The target was single-stranded DNA-binding protein: MNAMNNFSVTGYICKDADVKNFDKAAIARFGIIIKHSERRGNETVTVSSILSLETWVKKEDTATLELLKKGKEVTVEGFFKPESYTKDGKNVMVLKNIATKVTPCVRDKKQDGPKEEKKKVSIQY

The starting antibody Fv, with its heavy and light chains each numbered sequentially, was: VH: QVQLVESGGGVVQPGRSLRLSCAASGFSISSSDMHWVRQAPGKGLEWVAVIFSVFEKKYYADSVKGRFTISRDNSKNTLYLQMNSLRAEDTAVYYCAREEELGYDFVYRMLIWGQGTMVTVSS VL: DIQMTQSPSTLSASVGDRVTITCRASQSVIDNVAWYQQKPGKAPKLLIYKASNLQSGVPLRFSGSGSGTEFTLTISSLQPDDFATYYCQQSYYGTTFGQGTKVEIK

The two are predicted to dock like this:
């Protein structure tokens, strides 16, 4: 059985990450602004939402911590961590978004849109 | 409605072991970063240990490293502190505390505390 | 290994006074400082987080300020319920509490 639990999203860091440091590692918690265009009647509406994320970072990985600064555009890969518990005989669920990889969103100079997600071999960096 | 209740304190001799429990209600203990904080009689607060919800990373104060182990049992919604090789200086009231866990405005704060359980280490 | 040093250790004040408590970190903790109030026999109660944010349900007479290495907790007009011990706590590198400041009636 091959259960898949992963996400990939691109967006802007909405504020500097909240970081807690330890001797060899840090945990960083941050939000990214995600935008989506929808058609509503005769007009296109841009909907913005903030996705809350957390990630565990090695202390020497200063490059990742610098990406978690306000205004940086990043691609985040990770997985969902649903948590459940019983309260008053009822199941309650909460969801955490766990980032496992944060990379700069590098836009190709001649491709301002999304990267070619398919057939073209000429995808530029 | 959100509550933490410590138990398992008592009087023990130096070199002995004791396990503290912290029962949580109103939230999932596995979804929160959980701390132990102690306070010796007449003294200030001293952080002891944390278990993170993500990957169960565990960290300890230097004063207890190697002797204390933080853990949790998600099926019982309970946090534990296993205290081995106890010393007189471990005498304190032990609190468990929940660090605020959710929202894009993440901040490090211990919002929910238990009432504490007293550990006395004496001959 | 960050030390948090509070001053004063004890402060005598009257109802209505403006009270200021200072916490100094041995290294920069940016703004990762919280303030707690503790009364005898009770668990600590969160007042301020991230240096200056007031926790929900905490009276508006409490405020926090500072960044880097120096932080303050201010009570603008001391009330009878405010006689307690106050702790700062950094969470930038591990977790460290200050030694406490006891606010007593004059």
């Amino acid at each position: 059985m091959n259960a898949m639990n992963n996400f990939s999203v691109t967006g802007y860091i909405c504020k500097d990450a909240d970081v807690k440091n330890f001797d060899k590692a840090a945990i960083a918690r941050f939000g990214i602004i995600i935008k989506h265009s929808e058609r509503r009647g005769n007009e296109t509406v841009t909907v913005s939402s903030i996705l809350s994320l957390e990630t565990w970072v090695k202390k020497e990985d200063t490059a990742t911590l610098e990406l978690l600064k306000k205004g940086k555009e990043v691609t985040v890969e990770g997985f969902f961590k649903p948590e459940s518990y019983t309260k008053d005989g009822k199941n309650v669920m909460v969801l955490k978004n766990i980032a496992t990889k944060v990379t700069p969103c590098v836009r190709d100079k001649k491709q301002d849109g999304p990267k070619e997600e398919k057939k073209k071999v000429s995808i530029q960096y | 409605q959100v509550q933490l209740v410590e138990s398992g304190g008592g009087v023990v001799q130096p070199g002995r072991s004791l396990r503290l429990s912290c029962a949580a209600s109103g939230f999932s203990i596995s979804s929160s970063d959980m701390h132990w904080v102690r306070q010796a009689p007449g003294k200030g607060l001293e952080w002891v240990a944390v278990i993170f919800s993500v990957f169960e990373k565990k960290y300890y104060a230097d004063s207890v490293k190697g002797r204390f182990t933080i853990s949790r049992d998600n099926s019982k919604n309970t946090l534990y502190l296993q205290m081995n090789s106890l010393r007189a200086e471990d005498t304190a009231v032990y609190y468990c505390a929940r660090e605020e866990e959710l929202g894009y405005d993440f901040v490090y704060r211990m919002l929910i505390w238990g009432q504490g359980t007293m550990v006395t280490v004496s001959s | 290994d960050i030390q948090m040093t509070q001053s004063p250790s004890t402060l005598s004040a009257s109802v209505g006074d403006r009270v200021t408590i200072t916490c100094r970190a041995s290294q920069s903790v940016i703004d990762n400082v919280a303030w707690y109030q503790q009364k005898p026999g009770k668990a600590p109660k969160l007042l301020i987080y991230k240096a200056s944010n007031l926790q929900s349900g905490v009276p508006l007479r409490f405020s926090g300020s500072g960044s880097g290495t120096e932080f303050t907790l201010t009570i603008s007009s001391l009330q009878p319920d405010d006689f307690a011990t106050y702790y700062c706590q950094q969470s930038y590198y591990g977790t460290t509490f200050g030694q406490g400041t006891k606010v007593e009636i004059k």

All structures and effects on binding were predicted by computer, not measured.

In round 1, heavy S28D/S53G/K57Q ranked worse than the starting design, which remained the reference. Heavy Ser53 had hydrogen-bonded to target Lys96 and, through its backbone, to Lys81. Heavy Lys57 had rested against target Trp56, while heavy Ser28 had only grazed target Ser84. The variant could not be placed reliably, so the cause remained unclear.

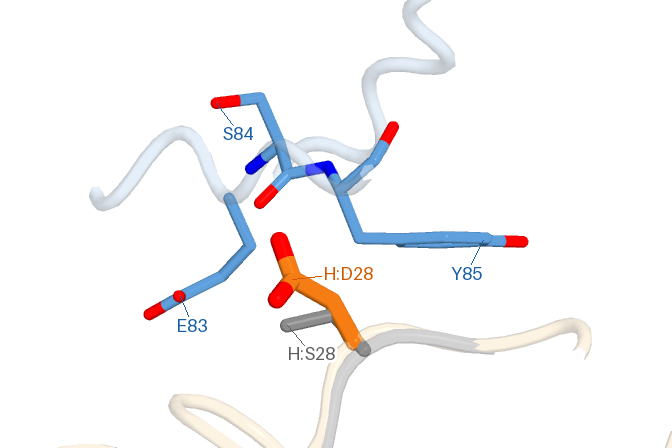
Heavy S28D, overlaid on the reference pose, near target Glu83, Ser84 and Tyr85 (old side chain gray, new orange, target blue). Only one of the repeated predictions is pictured each time, with dashes for its possible hydrogen bonds; only those that persist from model to model count as bonds in the text.

Round 2 introduced heavy S53D/V107T, and the modelled interface improved greatly. Heavy Asp53 formed salt bridges with target Lys81 and Lys96, despite the like charge of nearby target Glu83. Heavy Thr107, like the valine before it, made little contact. Pairing a carboxylate with the lysines was therefore the likelier source of the gain, although neither mutation was tested alone. Both entered the reference.

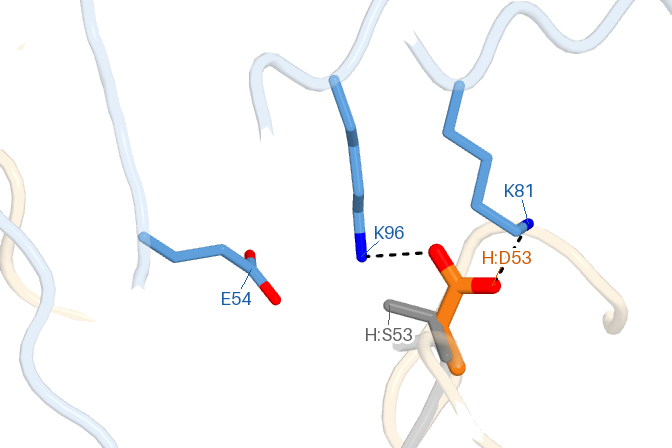
Heavy S53D with target Glu54, Lys81 and Lys96.

Heavy D105S with light Y92I, in round 3, had a strongly negative predicted effect. Light Ile92 kept the backbone-to-backbone hydrogen bond with target Asn21 but lost a further bond to that residue. Heavy Ser105 no longer bonded through its backbone to target Lys15, and neighbouring heavy Phe106 lost its packing against target Cys14, Lys15 and Phe30. Disturbance of either loop could have been responsible.

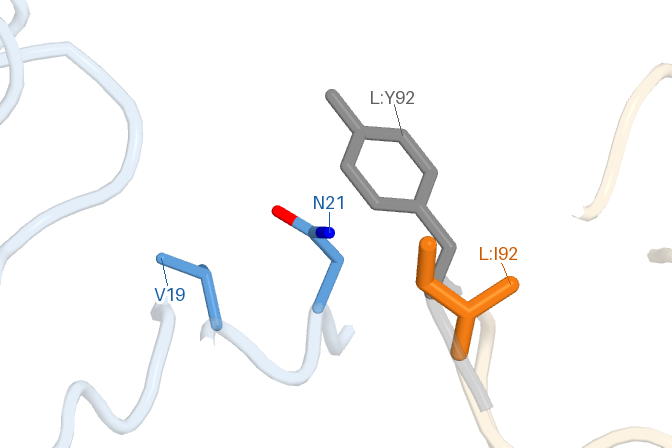
Light Y92I with target Val19 and Asn21.

The round 4 variant, heavy K57V/F106G, ranked worse. Heavy Val57 still lay against target Trp56, but glycine could not replace the heavy Phe106 ring, which had covered target Cys14, Lys15, Phe30, Gly31, Ile50 and Ser52. Losing this broad contact probably outweighed new interactions elsewhere, although the valine may also have contributed.

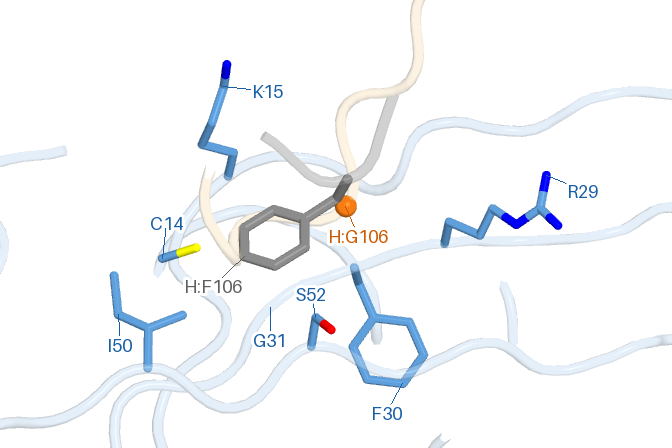
Heavy F106G with target Cys14, Lys15, Phe30, Gly31, Ile50 and Ser52.

In round 5, heavy F27I/F55Y with light G94Y ranked better and became the reference. Light Tyr94 retained the backbone hydrogen bond to target Asn21, added packing against Phe22 and Asp23, and bonded to the Asp23 backbone. Heavy Ile27 settled against target Tyr85, which the phenylalanine had only brushed. Heavy Tyr55 stayed on target Trp56 and Phe79 but no longer reached Ile98. Closer packing at light 94 and heavy 27 plausibly helped, though their contributions were not separated.

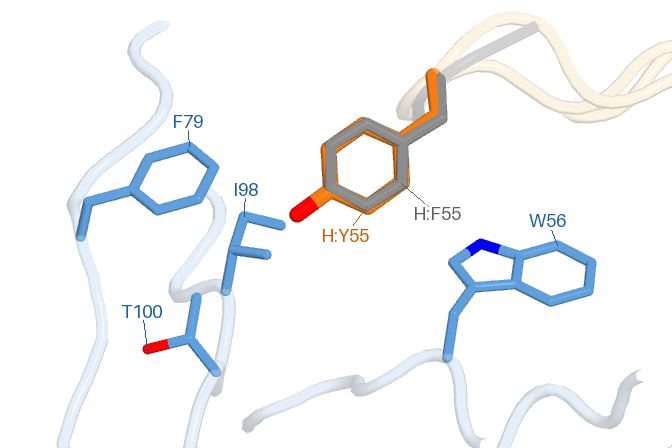
Heavy F55Y with target Trp56, Phe79, Ile98 and Thr100.

With heavy V54F/K57M and light Y92S in round 6, the modelled interface deteriorated sharply. Heavy Val54 had contacted target Ile98; the larger phenylalanine also reached Trp56 and Phe79, while heavy Tyr55 lost its packing on Trp56. The adjacent rings may have competed for the same surface. Heavy Met57 and light Ser92 kept their predecessors' contacts, but light Asn32 lost its hydrogen bond to the target Val19 backbone.

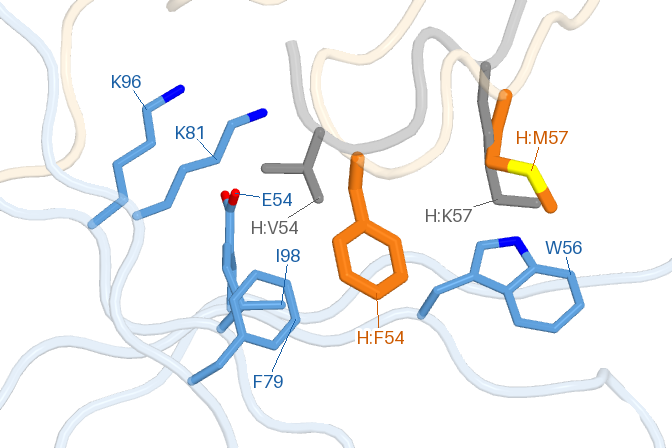
Heavy V54F/K57M with target Trp56, Phe79 and Ile98.

Round 7 tested heavy S28A/F52G, which ranked far worse. In the reference, heavy Phe52 sat among target Lys20, Phe22, Ile27 and Trp56, and heavy Ser28 lay against target Tyr85. No dependable pose emerged for the variant, but removing a ring from that largely hydrophobic cluster seemed the more likely cause.

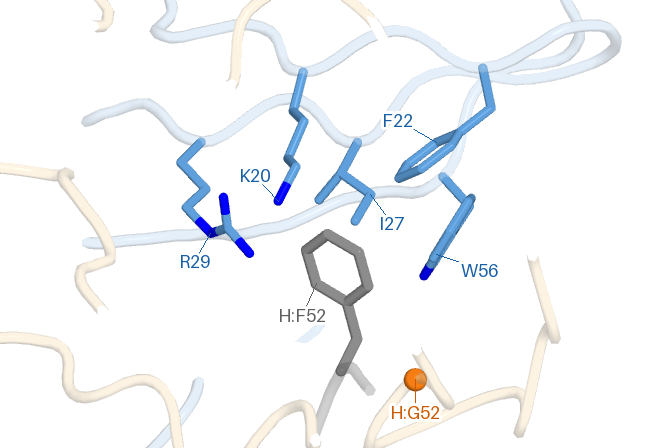
Heavy F52G with target Lys20, Phe22, Ile27 and Trp56.

For heavy D53N/Y55Q with light Y92A, in round 8, the predicted effect was negative. Heavy Asn53, similar to aspartate in shape but uncharged, gave up the salt bridges to target Lys81 and Lys96. Heavy Gln55 only skimmed target Trp56, where tyrosine had engaged both Trp56 and Phe79. Light Ala92 preserved the backbone bonds to target Asn21. The result was consistent with a need for charge at heavy 53, a ring at heavy 55, or both.

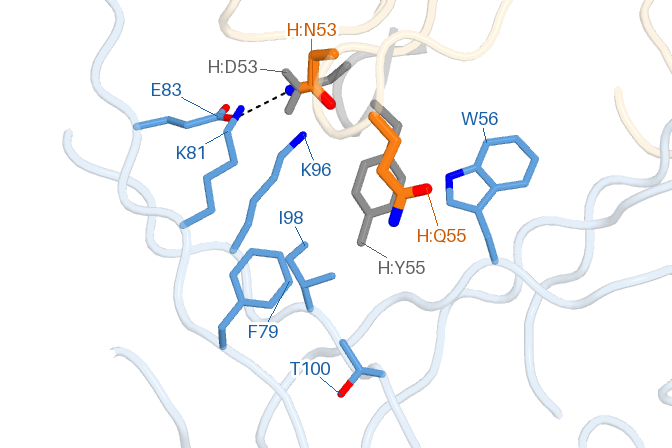
Heavy D53N/Y55Q with target Trp56, Phe79, Lys81 and Lys96.

Light Y93T/Y94I ranked far worse in round 9. Light Thr93 lost the tyrosine's packing against target Asn21 and Phe22. Light Ile94 still met target Phe22 but no longer hydrogen-bonded to the backbones of Asn21 and Asp23. These smaller, β-branched side chains probably covered the surface less well and may have shifted the loop out of its bonding geometry.

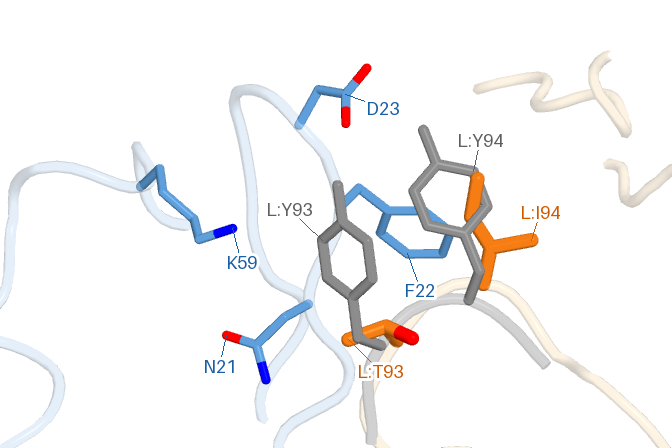
Light Y93T/Y94I with target Asn21, Phe22, Asp23 and Lys59.

Round 10 combined heavy G26E with light T95D; the predicted effect was positive, and both joined the reference. At light 95, a hydrogen bond to target Lys20 became a salt bridge, a plausible source of the gain. Heavy Gly26 had lain loosely beside target Thr86 and Lys87, whereas the glutamate approached the like-charged Asp88, with no evident benefit. The improvement came despite loss of the salt bridge between heavy Glu101 and target Arg29.

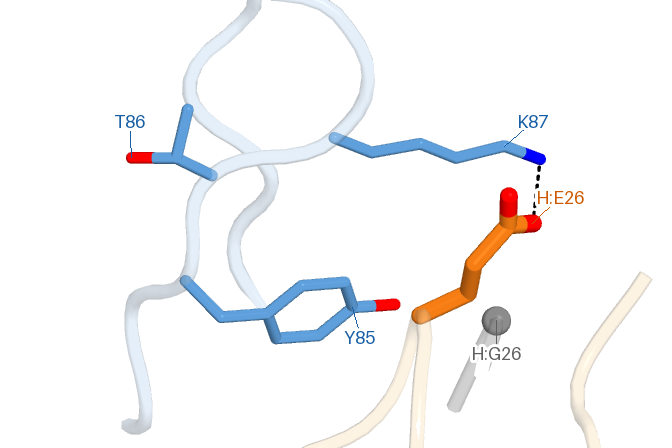
Heavy G26E with target Tyr85, Thr86 and Lys87.

After heavy S28D/F52R in round 11, the modelled interface deteriorated greatly. Heavy Arg52 kept contact with target Ile27 and gained a salt bridge to Glu54, but lost Phe22 and Trp56 and brought positive charge close to target Arg29. Heavy 28 remained peripheral. Together with round 7, this suggested that aromatic packing at heavy 52 mattered more than a new ion pair.

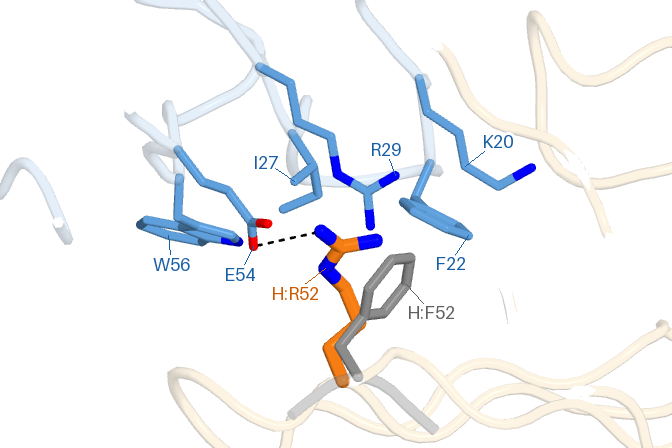
Heavy F52R with target Phe22, Ile27, Arg29, Glu54 and Trp56.

Heavy I27L/K57R left the ranking essentially unchanged in round 12 and was not adopted. Heavy Arg57 lay against target Trp56 as lysine had, while heavy Leu27 made looser contact with target Tyr85. Heavy Asp105 lost its salt bridge to target Lys15, but light Lys50 also ceased to sit near that like charge, so the effects may have cancelled.

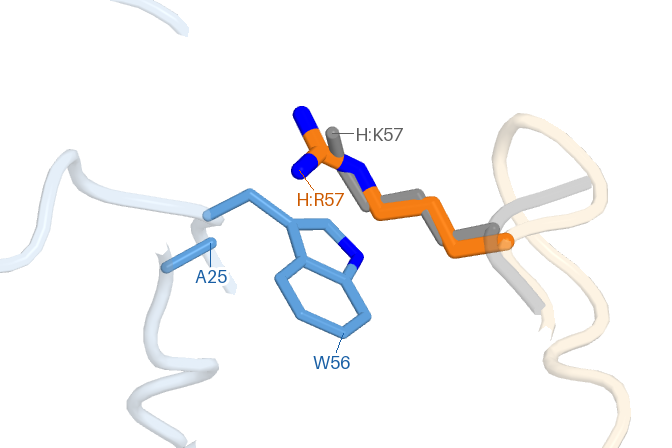
Heavy K57R in round 12, with target Ala25 and Trp56.

In round 13, heavy K57R with light S91Y ranked about level with the reference, which was retained. Arginine again preserved the contact with target Trp56. Light Ser91 had been at the margin of target Val19 and Lys20, and tyrosine merely brushed Asp18 and Lys20, so the added bulk apparently found little to engage.

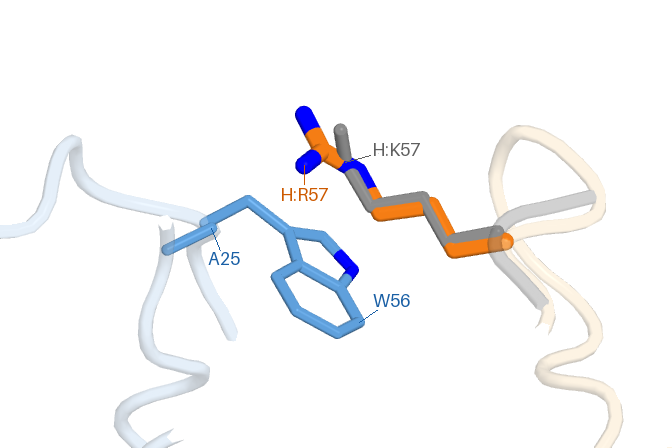
Heavy K57R in round 13, with target Ala25 and Trp56.

The predicted effect of heavy S32G/K57R/D105T in round 14 was neutral, and the reference stood. Heavy 32 went from no stable contact to a glancing one with target Lys96, and heavy Arg57 stayed on target Trp56. Heavy Thr105 lost the salt bridge to target Lys15. That bridge was perhaps dispensable, or offset by new contacts from heavy Ser30 to target Lys96 and from heavy Tyr108 to target Asp18.

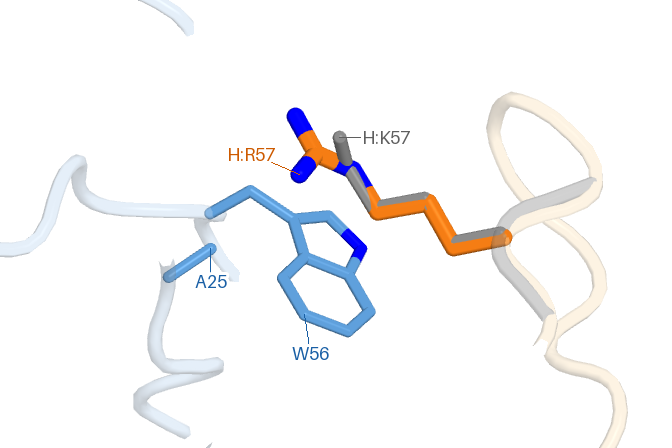
Heavy K57R in round 14, with target Ala25 and Trp56.

The best design overall was that of round 10, carrying heavy G26E/F27I/S53D/F55Y/V107T and light G94Y/T95D. It ranked far better than the start, and its interface was predicted with confidence.

Its sequence was: VH: QVQLVESGGGVVQPGRSLRLSCAASEISISSSDMHWVRQAPGKGLEWVAVIFDVYEKKYYADSVKGRFTISRDNSKNTLYLQMNSLRAEDTAVYYCAREEELGYDFTYRMLIWGQGTMVTVSS VL: DIQMTQSPSTLSASVGDRVTITCRASQSVIDNVAWYQQKPGKAPKLLIYKASNLQSGVPLRFSGSGSGTEFTLTISSLQPDDFATYYCQQSYYYDTFGQGTKVEIK

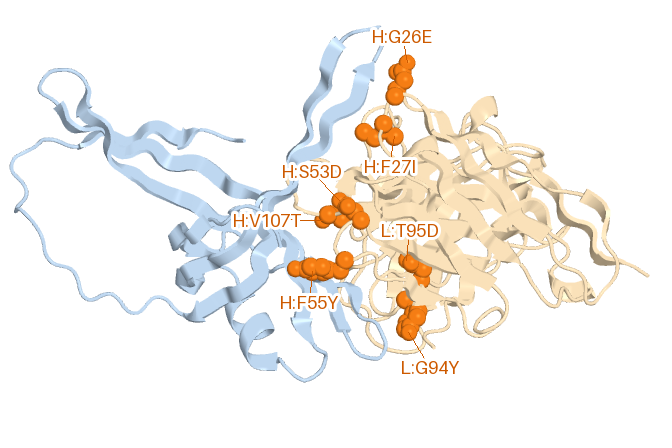
The final complex, with the target pale blue, the binder pale orange and side chains differing from the start as orange spheres.

Overall, the predictions favored acidic side chains facing the target's basic residues: heavy Asp53 at Lys81 and Lys96, and light Asp95 at Lys20. They also favored aromatic rings on its exposed surfaces: heavy Phe52 on target Phe22, Ile27 and Trp56; tyrosine or phenylalanine at heavy 55 on target Trp56 and Phe79; and heavy Phe106 around target Phe30 and Ile50. Light Tyr93 and Tyr94 suited the target's Asn21–Asp23 segment, supported by backbone hydrogen bonds from light 92 and 94, and heavy Ile27 fitted against target Tyr85.

Because mutations were always combined, the changes to avoid were inferred: removing those rings, neutralizing heavy 53, enlarging heavy Val54, or placing positive charge at heavy 52 beside target Arg29. Every variant that replaced light Tyr92 or heavy Ser28, or made heavy 57 uncharged, also ranked worse, for reasons the contacts left unclear. The predictions thus supported keeping that tyrosine and serine, with lysine or arginine at heavy 57 against target Trp56.